The starting design is a 64-residue minibinder whose three helices lie against a largely helical surface of the flagellar protein FliJ from Roseobacter.

Target sequence: MKHDDLKLLHGLVEAKYQVRQQAFQSLLSREAALRNDLQKLEAQGRASESETASDMRAIGGDVIWKAWLGKARTSLNMQLALVLAEKEQHVRQVQQAYGKVLATEELMAKSDKEQRRQRQTAQLAQAIALSVIR

Starting design: MEKLKKNPEVQKYGKKFVKFAEKVIKLLDKIEEKAKKKGLNGKAAKEALKEVRKMLLIIAAKNF

The two are predicted to dock like this:
Amino acid sequence: MKHDDLKLLHGLVEAKYQVRQQAFQSLLSREAALRNDLQKLEAQGRASESETASDMRAIGGDVIWKAWLGKARTSLNMQLALVLAEKEQHVRQVQQAYGKVLATEELMAKSDKEQRRQRQTAQLAQAIALSVIR
Amino acid sequence: MEKLKKNPEVQKYGKKFVKFAEKVIKLLDKIEEKAKKKGLNGKAAKEALKEVRKMLLIIAAKNF
Repeated sequence: MKHDDLKLLHGLVEAKYQVRQQAFQSLLSREAALRNDLQKLEAQGRASESETASDMRAIGGDVIWKAWLGKARTSLNMQLALVLAEKEQHVRQVQQAYGKVLATEELMAKSDKEQRRQRQTAQLAQAIALSVIR
Repeated sequence: MEKLKKNPEVQKYGKKFVKFAEKVIKLLDKIEEKAKKKGLNGKAAKEALKEVRKMLLIIAAKNF
């Protein structure tokens, strides 16, 4: 029946939406972690500039430290760029999956409303039939 | 994610899916009507038609 069709459709599109939404939430968590790591790295860089002693400068330690910070920042920015690109792709997939869920739920609500009207009409017709004079 | 409810592209895609689903269901109803006219009204025939209907609807929804 049409209601069973809509129940089947709803289960299918809802399950796919949940998978896509969970993947998107995972990407958001990775983005937040990478942004936090970048913030910590910048704080470490500022703190070490004030603590760089003449001993470090005499043996070139400040140059090695700054190179390490640069490499770390570059690595984190590359990881963040990849996450942002993947996130953009997933947004479209989540939008499409959610659209199917909303549309299927609208169809189900319309079908339920129509069935209630048909039931009320049948009950009225039965009541009229039972009221036949005897 | 709450903003997705108001997104015009989400609503537009949903309307297209609804129109597509209604067309598929109408086609499936015609197939069932044709089977009834050919006398396929037995219990086994009704179960087979029900399973074919489910399979076709799943395929159509996955390919939209």

Every statement about binding here comes from a prediction, with structures and outcomes alike computed rather than measured.

The binder's Met1, Leu4, Lys5 and Val10 cover the target stretch from Val94 to Leu102. Farther along the second helix, Tyr13, Phe17 and Val18 extend the contact to target Leu107, with Phe17 spanning target Val13 and Lys100. In the third helix, Lys54, Leu57 and Ile58 meet a patch formed by target Leu8, Leu9 and Leu12, while Arg53 makes a salt bridge with target Asp5. This design is the first baseline, and each mutant is compared with the baseline current at the time.

## Mutant 1: Lys62Glu

With Lys62Glu, predicted affinity increases. The lysine, near the end of the third helix, only grazes target Leu12. Glutamate keeps that marginal contact and also comes near target Lys16, so the likely benefit is a negative charge facing a positive one. This mutant becomes the baseline.

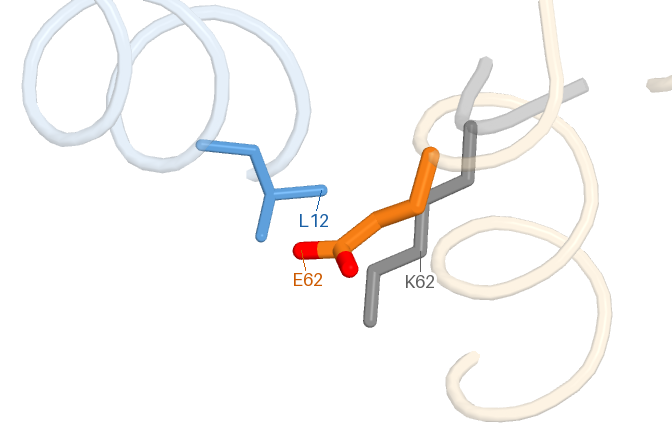
Lys62Glu beside target Leu12, with the old side chain gray, the new one orange and target residues blue. Here and below, any dashes link polar atoms that lie close in one sampled model; the description keeps to bonds found in a majority of the models.

## Mutant 2: Ile25Arg + Phe64Tyr

Ile25Arg + Phe64Tyr is expected to be a much weaker binder. In the baseline, Ile25 of the second helix rests against target Met1 and Asp5, and the terminal Phe64 brushes target Lys100. The mutant cannot be placed reliably. A long, charged arginine may fit poorly where isoleucine sits, but neither replacement is isolated here, and both are dropped.

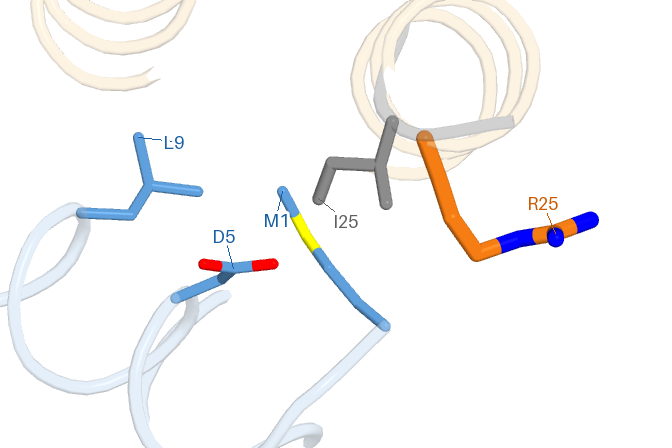
Ile25Arg with target Met1, Asp5 and Leu9.

## Mutant 3: Lys54Leu

Lys54Leu is expected to hurt badly. Lys54, in the third helix, lies against target Leu8, which might seem a natural partner for another leucine. Yet the mutant has no dependable binding pose, and the contacts do not explain why. Lysine stays.

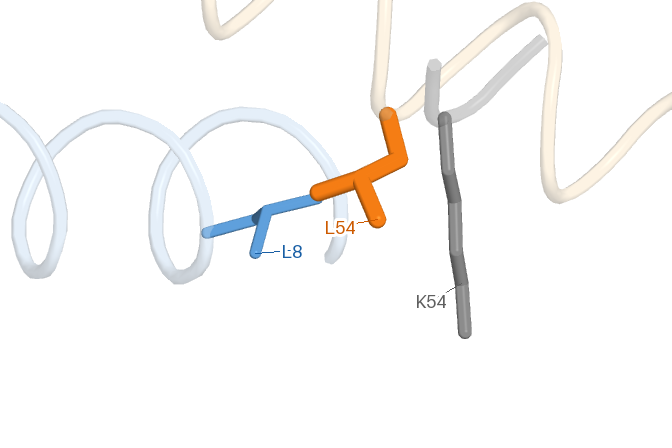
Lys54Leu next to target Leu8.

## Mutant 4: Gly14Lys

The predicted effect of Gly14Lys is positive. Glycine, in the second helix, scarcely reaches target Gly99, Lys100 and Ala103. Lysine stretches across target Gly99, Leu102 and Ala103 and forms a salt bridge with Glu106, while binder Phe17 gains contact with target Ala103 and Thr104. The lysine's hydrocarbon stem probably fills a gap as its charged tip finds a partner. Lys14 joins Glu62 in the baseline.

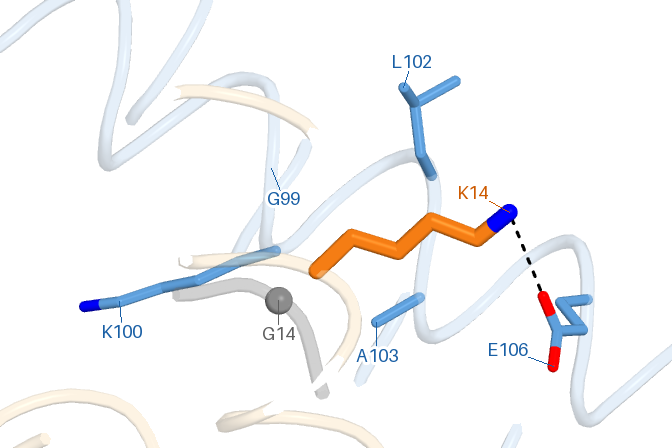
Gly14Lys among target Gly99, Lys100, Leu102, Ala103 and Glu106.

## Mutant 5: Val10Thr

Val10Thr leaves predicted affinity about the same. Valine touches target Gln95 and Tyr98, whereas the similarly shaped but polar threonine keeps only Tyr98. Binder Leu4 gains contact with target Val94 and Gln95, and binder Asn7 hydrogen-bonds to that glutamine, perhaps offsetting the loss. The baseline keeps valine.

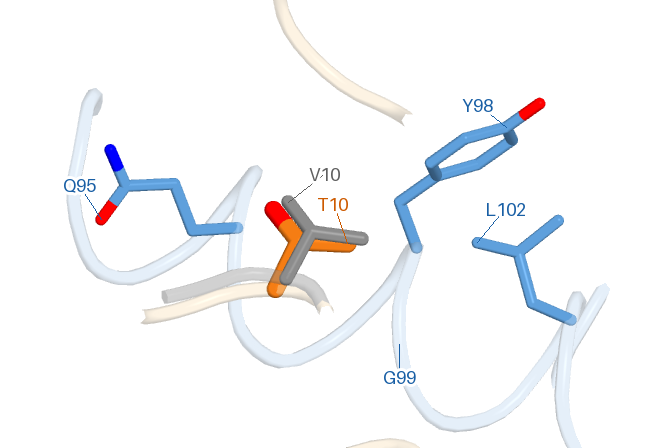
Val10Thr with target Gln95, Tyr98, Gly99 and Leu102.

## Mutant 6: Phe17Leu + Arg53Trp

Predicted affinity decreases sharply with Phe17Leu + Arg53Trp. The baseline's Phe17 nestles among target Val13, Lys100, Ala103 and Thr104, and its Arg53 pairs with target Asp5 despite the nearby positive charge of target Lys2. No trustworthy pose emerges for the mutant. Losing the ring, the salt bridge or both could be responsible, and the pair is discarded.

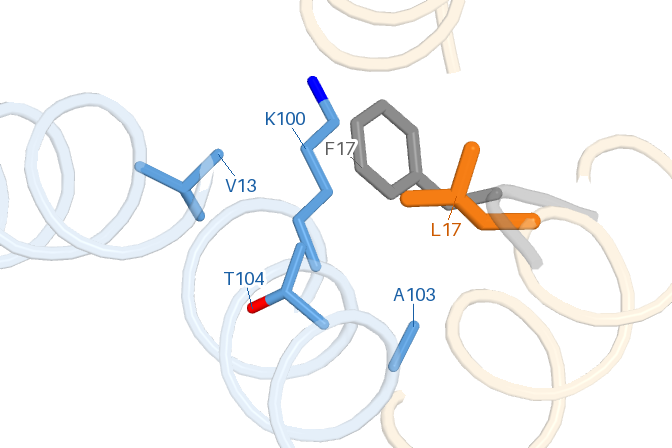
Phe17Leu with target Val13, Lys100, Ala103 and Thr104.

## Mutant 7: Val10Trp + Lys14Tyr

Val10Trp + Lys14Tyr has a strongly negative predicted effect. Tryptophan gives up target Tyr98, reaches Gly99 and Leu102, and hydrogen-bonds to the backbone of Gln95. Tyrosine covers the same target residues as Lys14 but trades the Glu106 salt bridge for a hydrogen bond. Binder Phe17 also loses target Val13 and Thr104, suggesting that two large rings disturb the helix's seating despite their new contacts. Neither is kept.

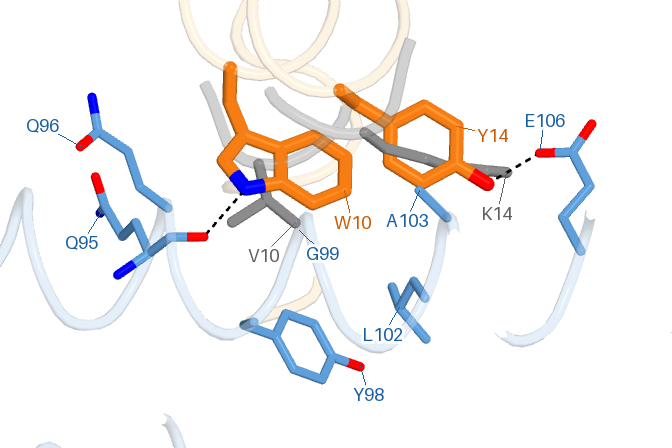
Val10Trp + Lys14Tyr along the target stretch from Gln95 to Glu106.

## Mutant 8: Glu32Asp

Glu32Asp is expected to make little difference. Either acid at this second-helix position forms a salt bridge with target Lys2, so the pairing appears to tolerate a shorter side chain. Glutamate remains in the baseline.

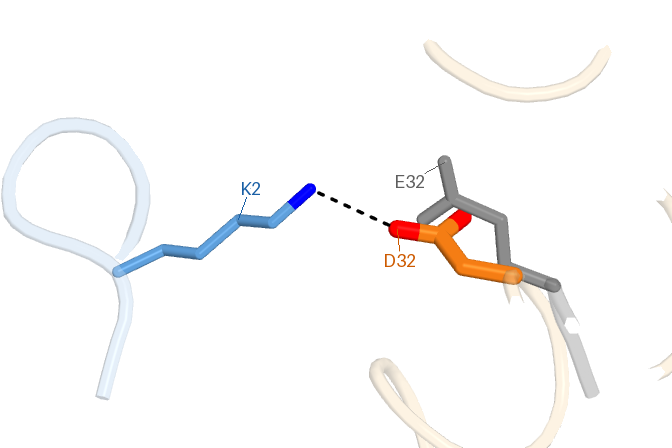
Glu32Asp beside target Lys2.

## Mutant 9: Glu32Trp + Leu57Arg

A far weaker binder is expected from Glu32Trp + Leu57Arg. The first replacement removes the acid paired with target Lys2. The second puts a charge where leucine meets target Asp5, Leu8 and Leu9, a mostly nonpolar site. Either could be costly, but the mutant's pose is too uncertain to tell. The baseline stands.

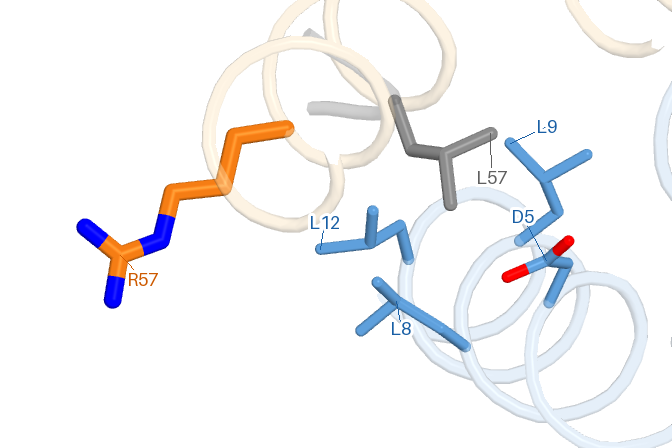
Leu57Arg, laid onto the earlier design's pose, with target Asp5, Leu8, Leu9 and Leu12.

## Mutant 10: Lys5Gln

The predicted effect of Lys5Gln is roughly neutral. Both side chains reach from the first helix to target Leu102, which suggests that this contact needs no positive charge. The replacement is not carried forward.

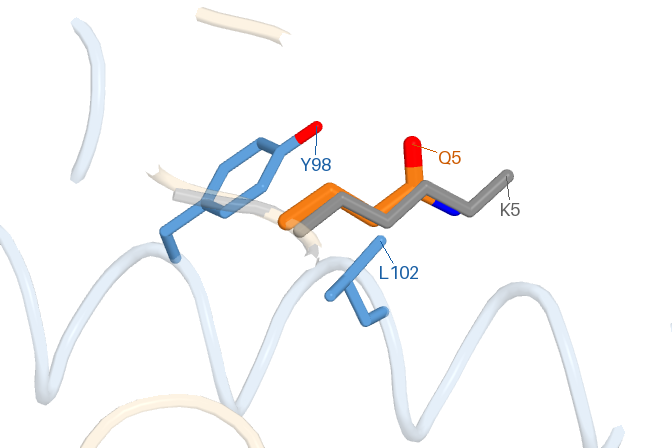
Lys5Gln with target Tyr98 and Leu102.

## Mutant 11: Val18Glu

With Val18Glu, predicted affinity hardly moves. Valine sits against target Ala103 and Leu107. Glutamate keeps Leu107 and makes a salt bridge with target Lys110, but it loses Ala103 and approaches the negative target Glu106. Gains and losses plausibly cancel, and valine stays.

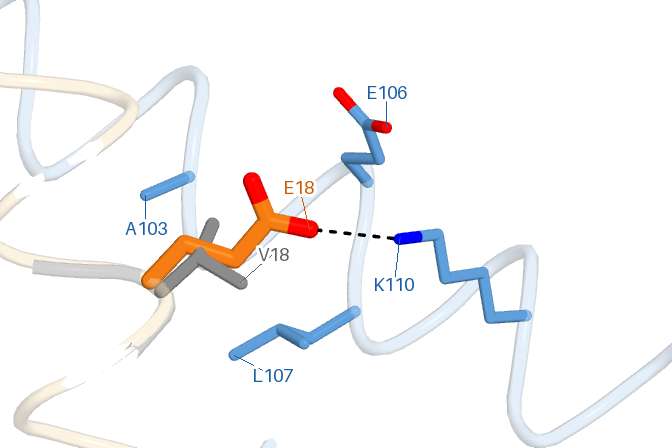
Val18Glu among target Ala103, Glu106, Leu107 and Lys110.

## Mutant 12: Leu4Ala + Leu57Phe

Leu4Ala + Leu57Phe is expected to hurt greatly. Alanine still touches target Tyr98, though it offers less surface than leucine. Phenylalanine retains target Asp5 and Leu9 but loses Leu8, and binder Ile25 and Phe64 part from target Asp5 and Lys100, respectively. The rigid ring may suit the leucine patch poorly, although the smaller residue at position 4 could also matter. Both are rejected.

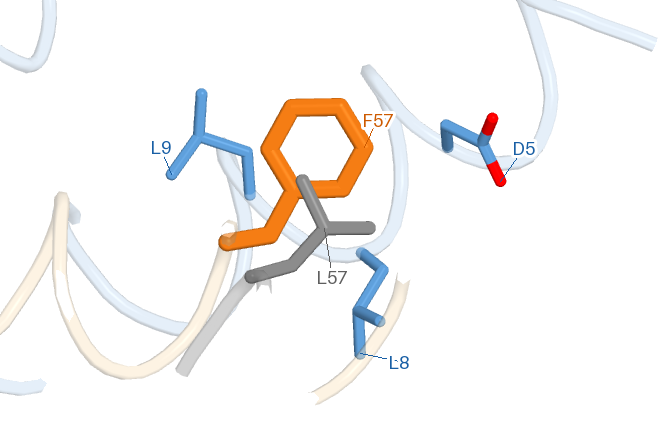
Leu57Phe with target Asp5, Leu8 and Leu9.

## Mutant 13: Asn7Ala + Phe64Tyr

Asn7Ala + Phe64Tyr is expected to be a stronger binder. Position 7, in a loop, only skims target Gln95 before and after. At position 64, packing against target Lys100 gives way to a hydrogen bond from the binder's backbone. The binder's opening residues also shift: Met1 gains target Gln21, Leu4 moves from target Tyr98 to Phe24 and Val91, and Lys5 leaves target Leu102.

This reseating may contribute, but neither replacement can be credited alone. Since Tyr64 is tolerated here, Ile25Arg looks the likelier problem in mutant 2. Ala7 and Tyr64 both enter the baseline.

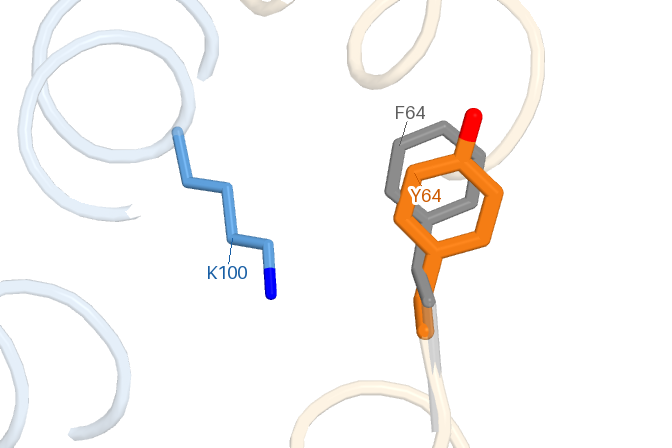
Phe64Tyr beside target Lys100.

## Mutant 14: Val18Tyr + Ile58Trp

For Val18Tyr + Ile58Trp, predicted affinity decreases. Tyrosine adds target Glu106 and Leu107 to valine's contact with Ala103, while tryptophan, like isoleucine, meets only target Leu12. Polar contacts form elsewhere, but binder Leu4 loses its backbone hydrogen bond to target Gln95, and binder Phe17 loses target Thr104. The extra bulk may loosen the fit at a distance. The baseline is retained.

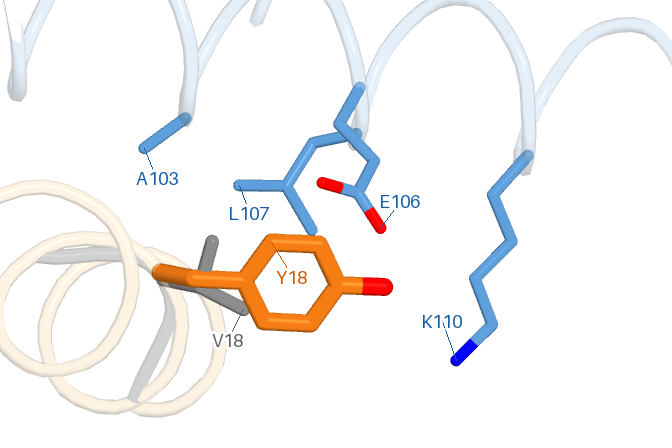
Val18Tyr with target Ala103, Glu106, Leu107 and Lys110.

## Mutant 15: Phe17Tyr

Phe17Tyr is expected to bind about as well as the baseline. The ring still meets target Val13, Lys100 and Ala103, although contacts with Leu9 and Thr104 disappear. The central aromatic packing seems to be enough, with no net benefit from the hydroxyl. Phenylalanine stays.

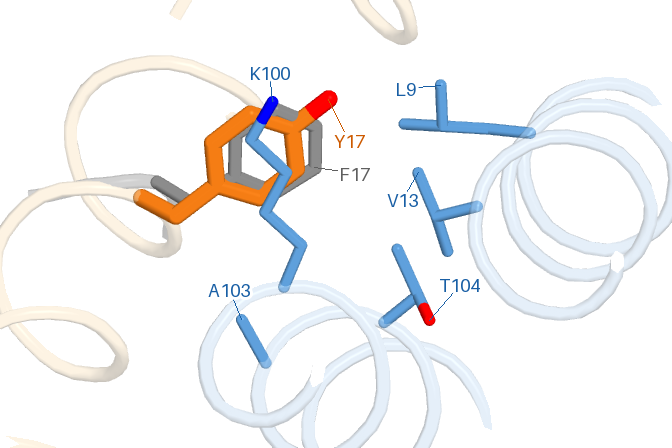
Phe17Tyr among target Leu9, Val13, Lys100, Ala103 and Thr104.

## Mutant 16: Met1Tyr + Val10Met

The predicted effect of Met1Tyr + Val10Met is large and negative. Binder Met1 lies among target Gln21, Phe24, Gln25 and Val94. Tyrosine hydrogen-bonds to target Tyr17 and Gln21 but lets go of Gln25 and Val94, while Met10 keeps valine's partners, target Gln95 and Tyr98. The binder also loses Leu4's backbone hydrogen bond to target Gln95 and Glu62's salt bridge with target Lys16. These losses may outweigh the new bonds, and neither replacement is adopted.

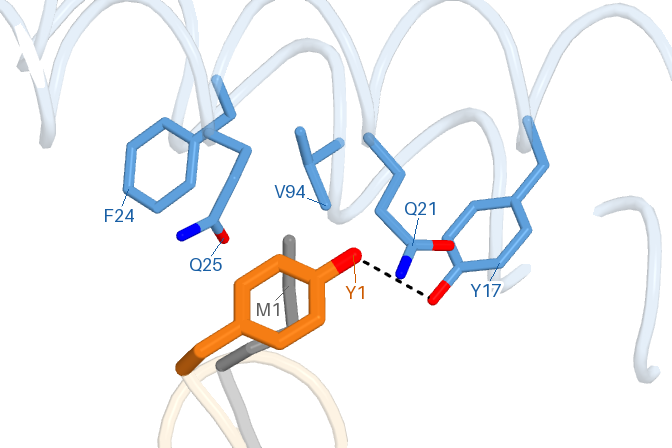
Met1Tyr with target Tyr17, Gln21, Phe24, Gln25 and Val94.

## What the predictions favor

The best design is mutant 13, which carries Asn7Ala + Gly14Lys + Lys62Glu + Phe64Tyr and is expected to be a much stronger binder than the start.

Final design: MEKLKKAPEVQKYKKKFVKFAEKVIKLLDKIEEKAKKKGLNGKAAKEALKEVRKMLLIIAAENY

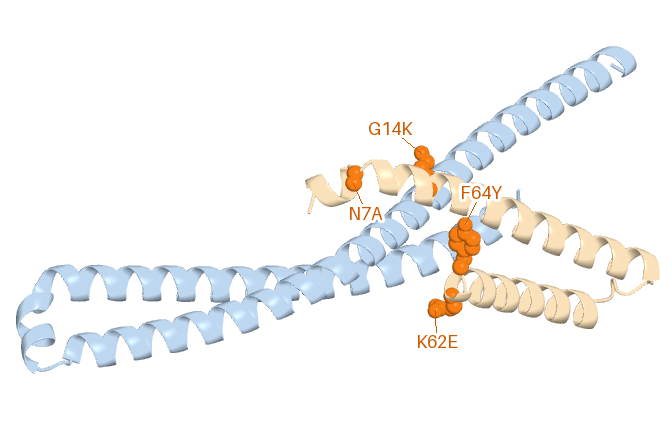
The whole final complex, with the target pale blue, the binder pale orange and side chains that differ from the start as orange spheres.

The predictions favor a nonpolar center. An aromatic ring at binder position 17, phenylalanine or tyrosine, spans target Val13, Lys100 and Ala103. The binder's aliphatic Ile25 covers the start of the target chain, and its Leu57, Ile58 and Lys54 line target Leu8 and Leu12. At one end, binder Met1, Leu4 and Val10 fit the surface around target Phe24, Val94 and Tyr98.

Around this center, the predictions favor complementary charges: lysine at binder position 14 for target Glu106, and glutamate at 62 for target Lys16. The best design also keeps Arg53 opposite target Asp5 and an acid at 32 opposite target Lys2. Binder Ala7 and Tyr64 are favored as a pair, while positions 5, 10 and 18 accept the polar replacements tried without gain.

The predictions argue against leucine at binder position 54. With less certainty, because the evidence comes from double mutants, they also disfavor arginine at 25 or 57, smaller side chains at 4 or 17, and large rings in place of well-seated aliphatic residues or salt-bridge partners.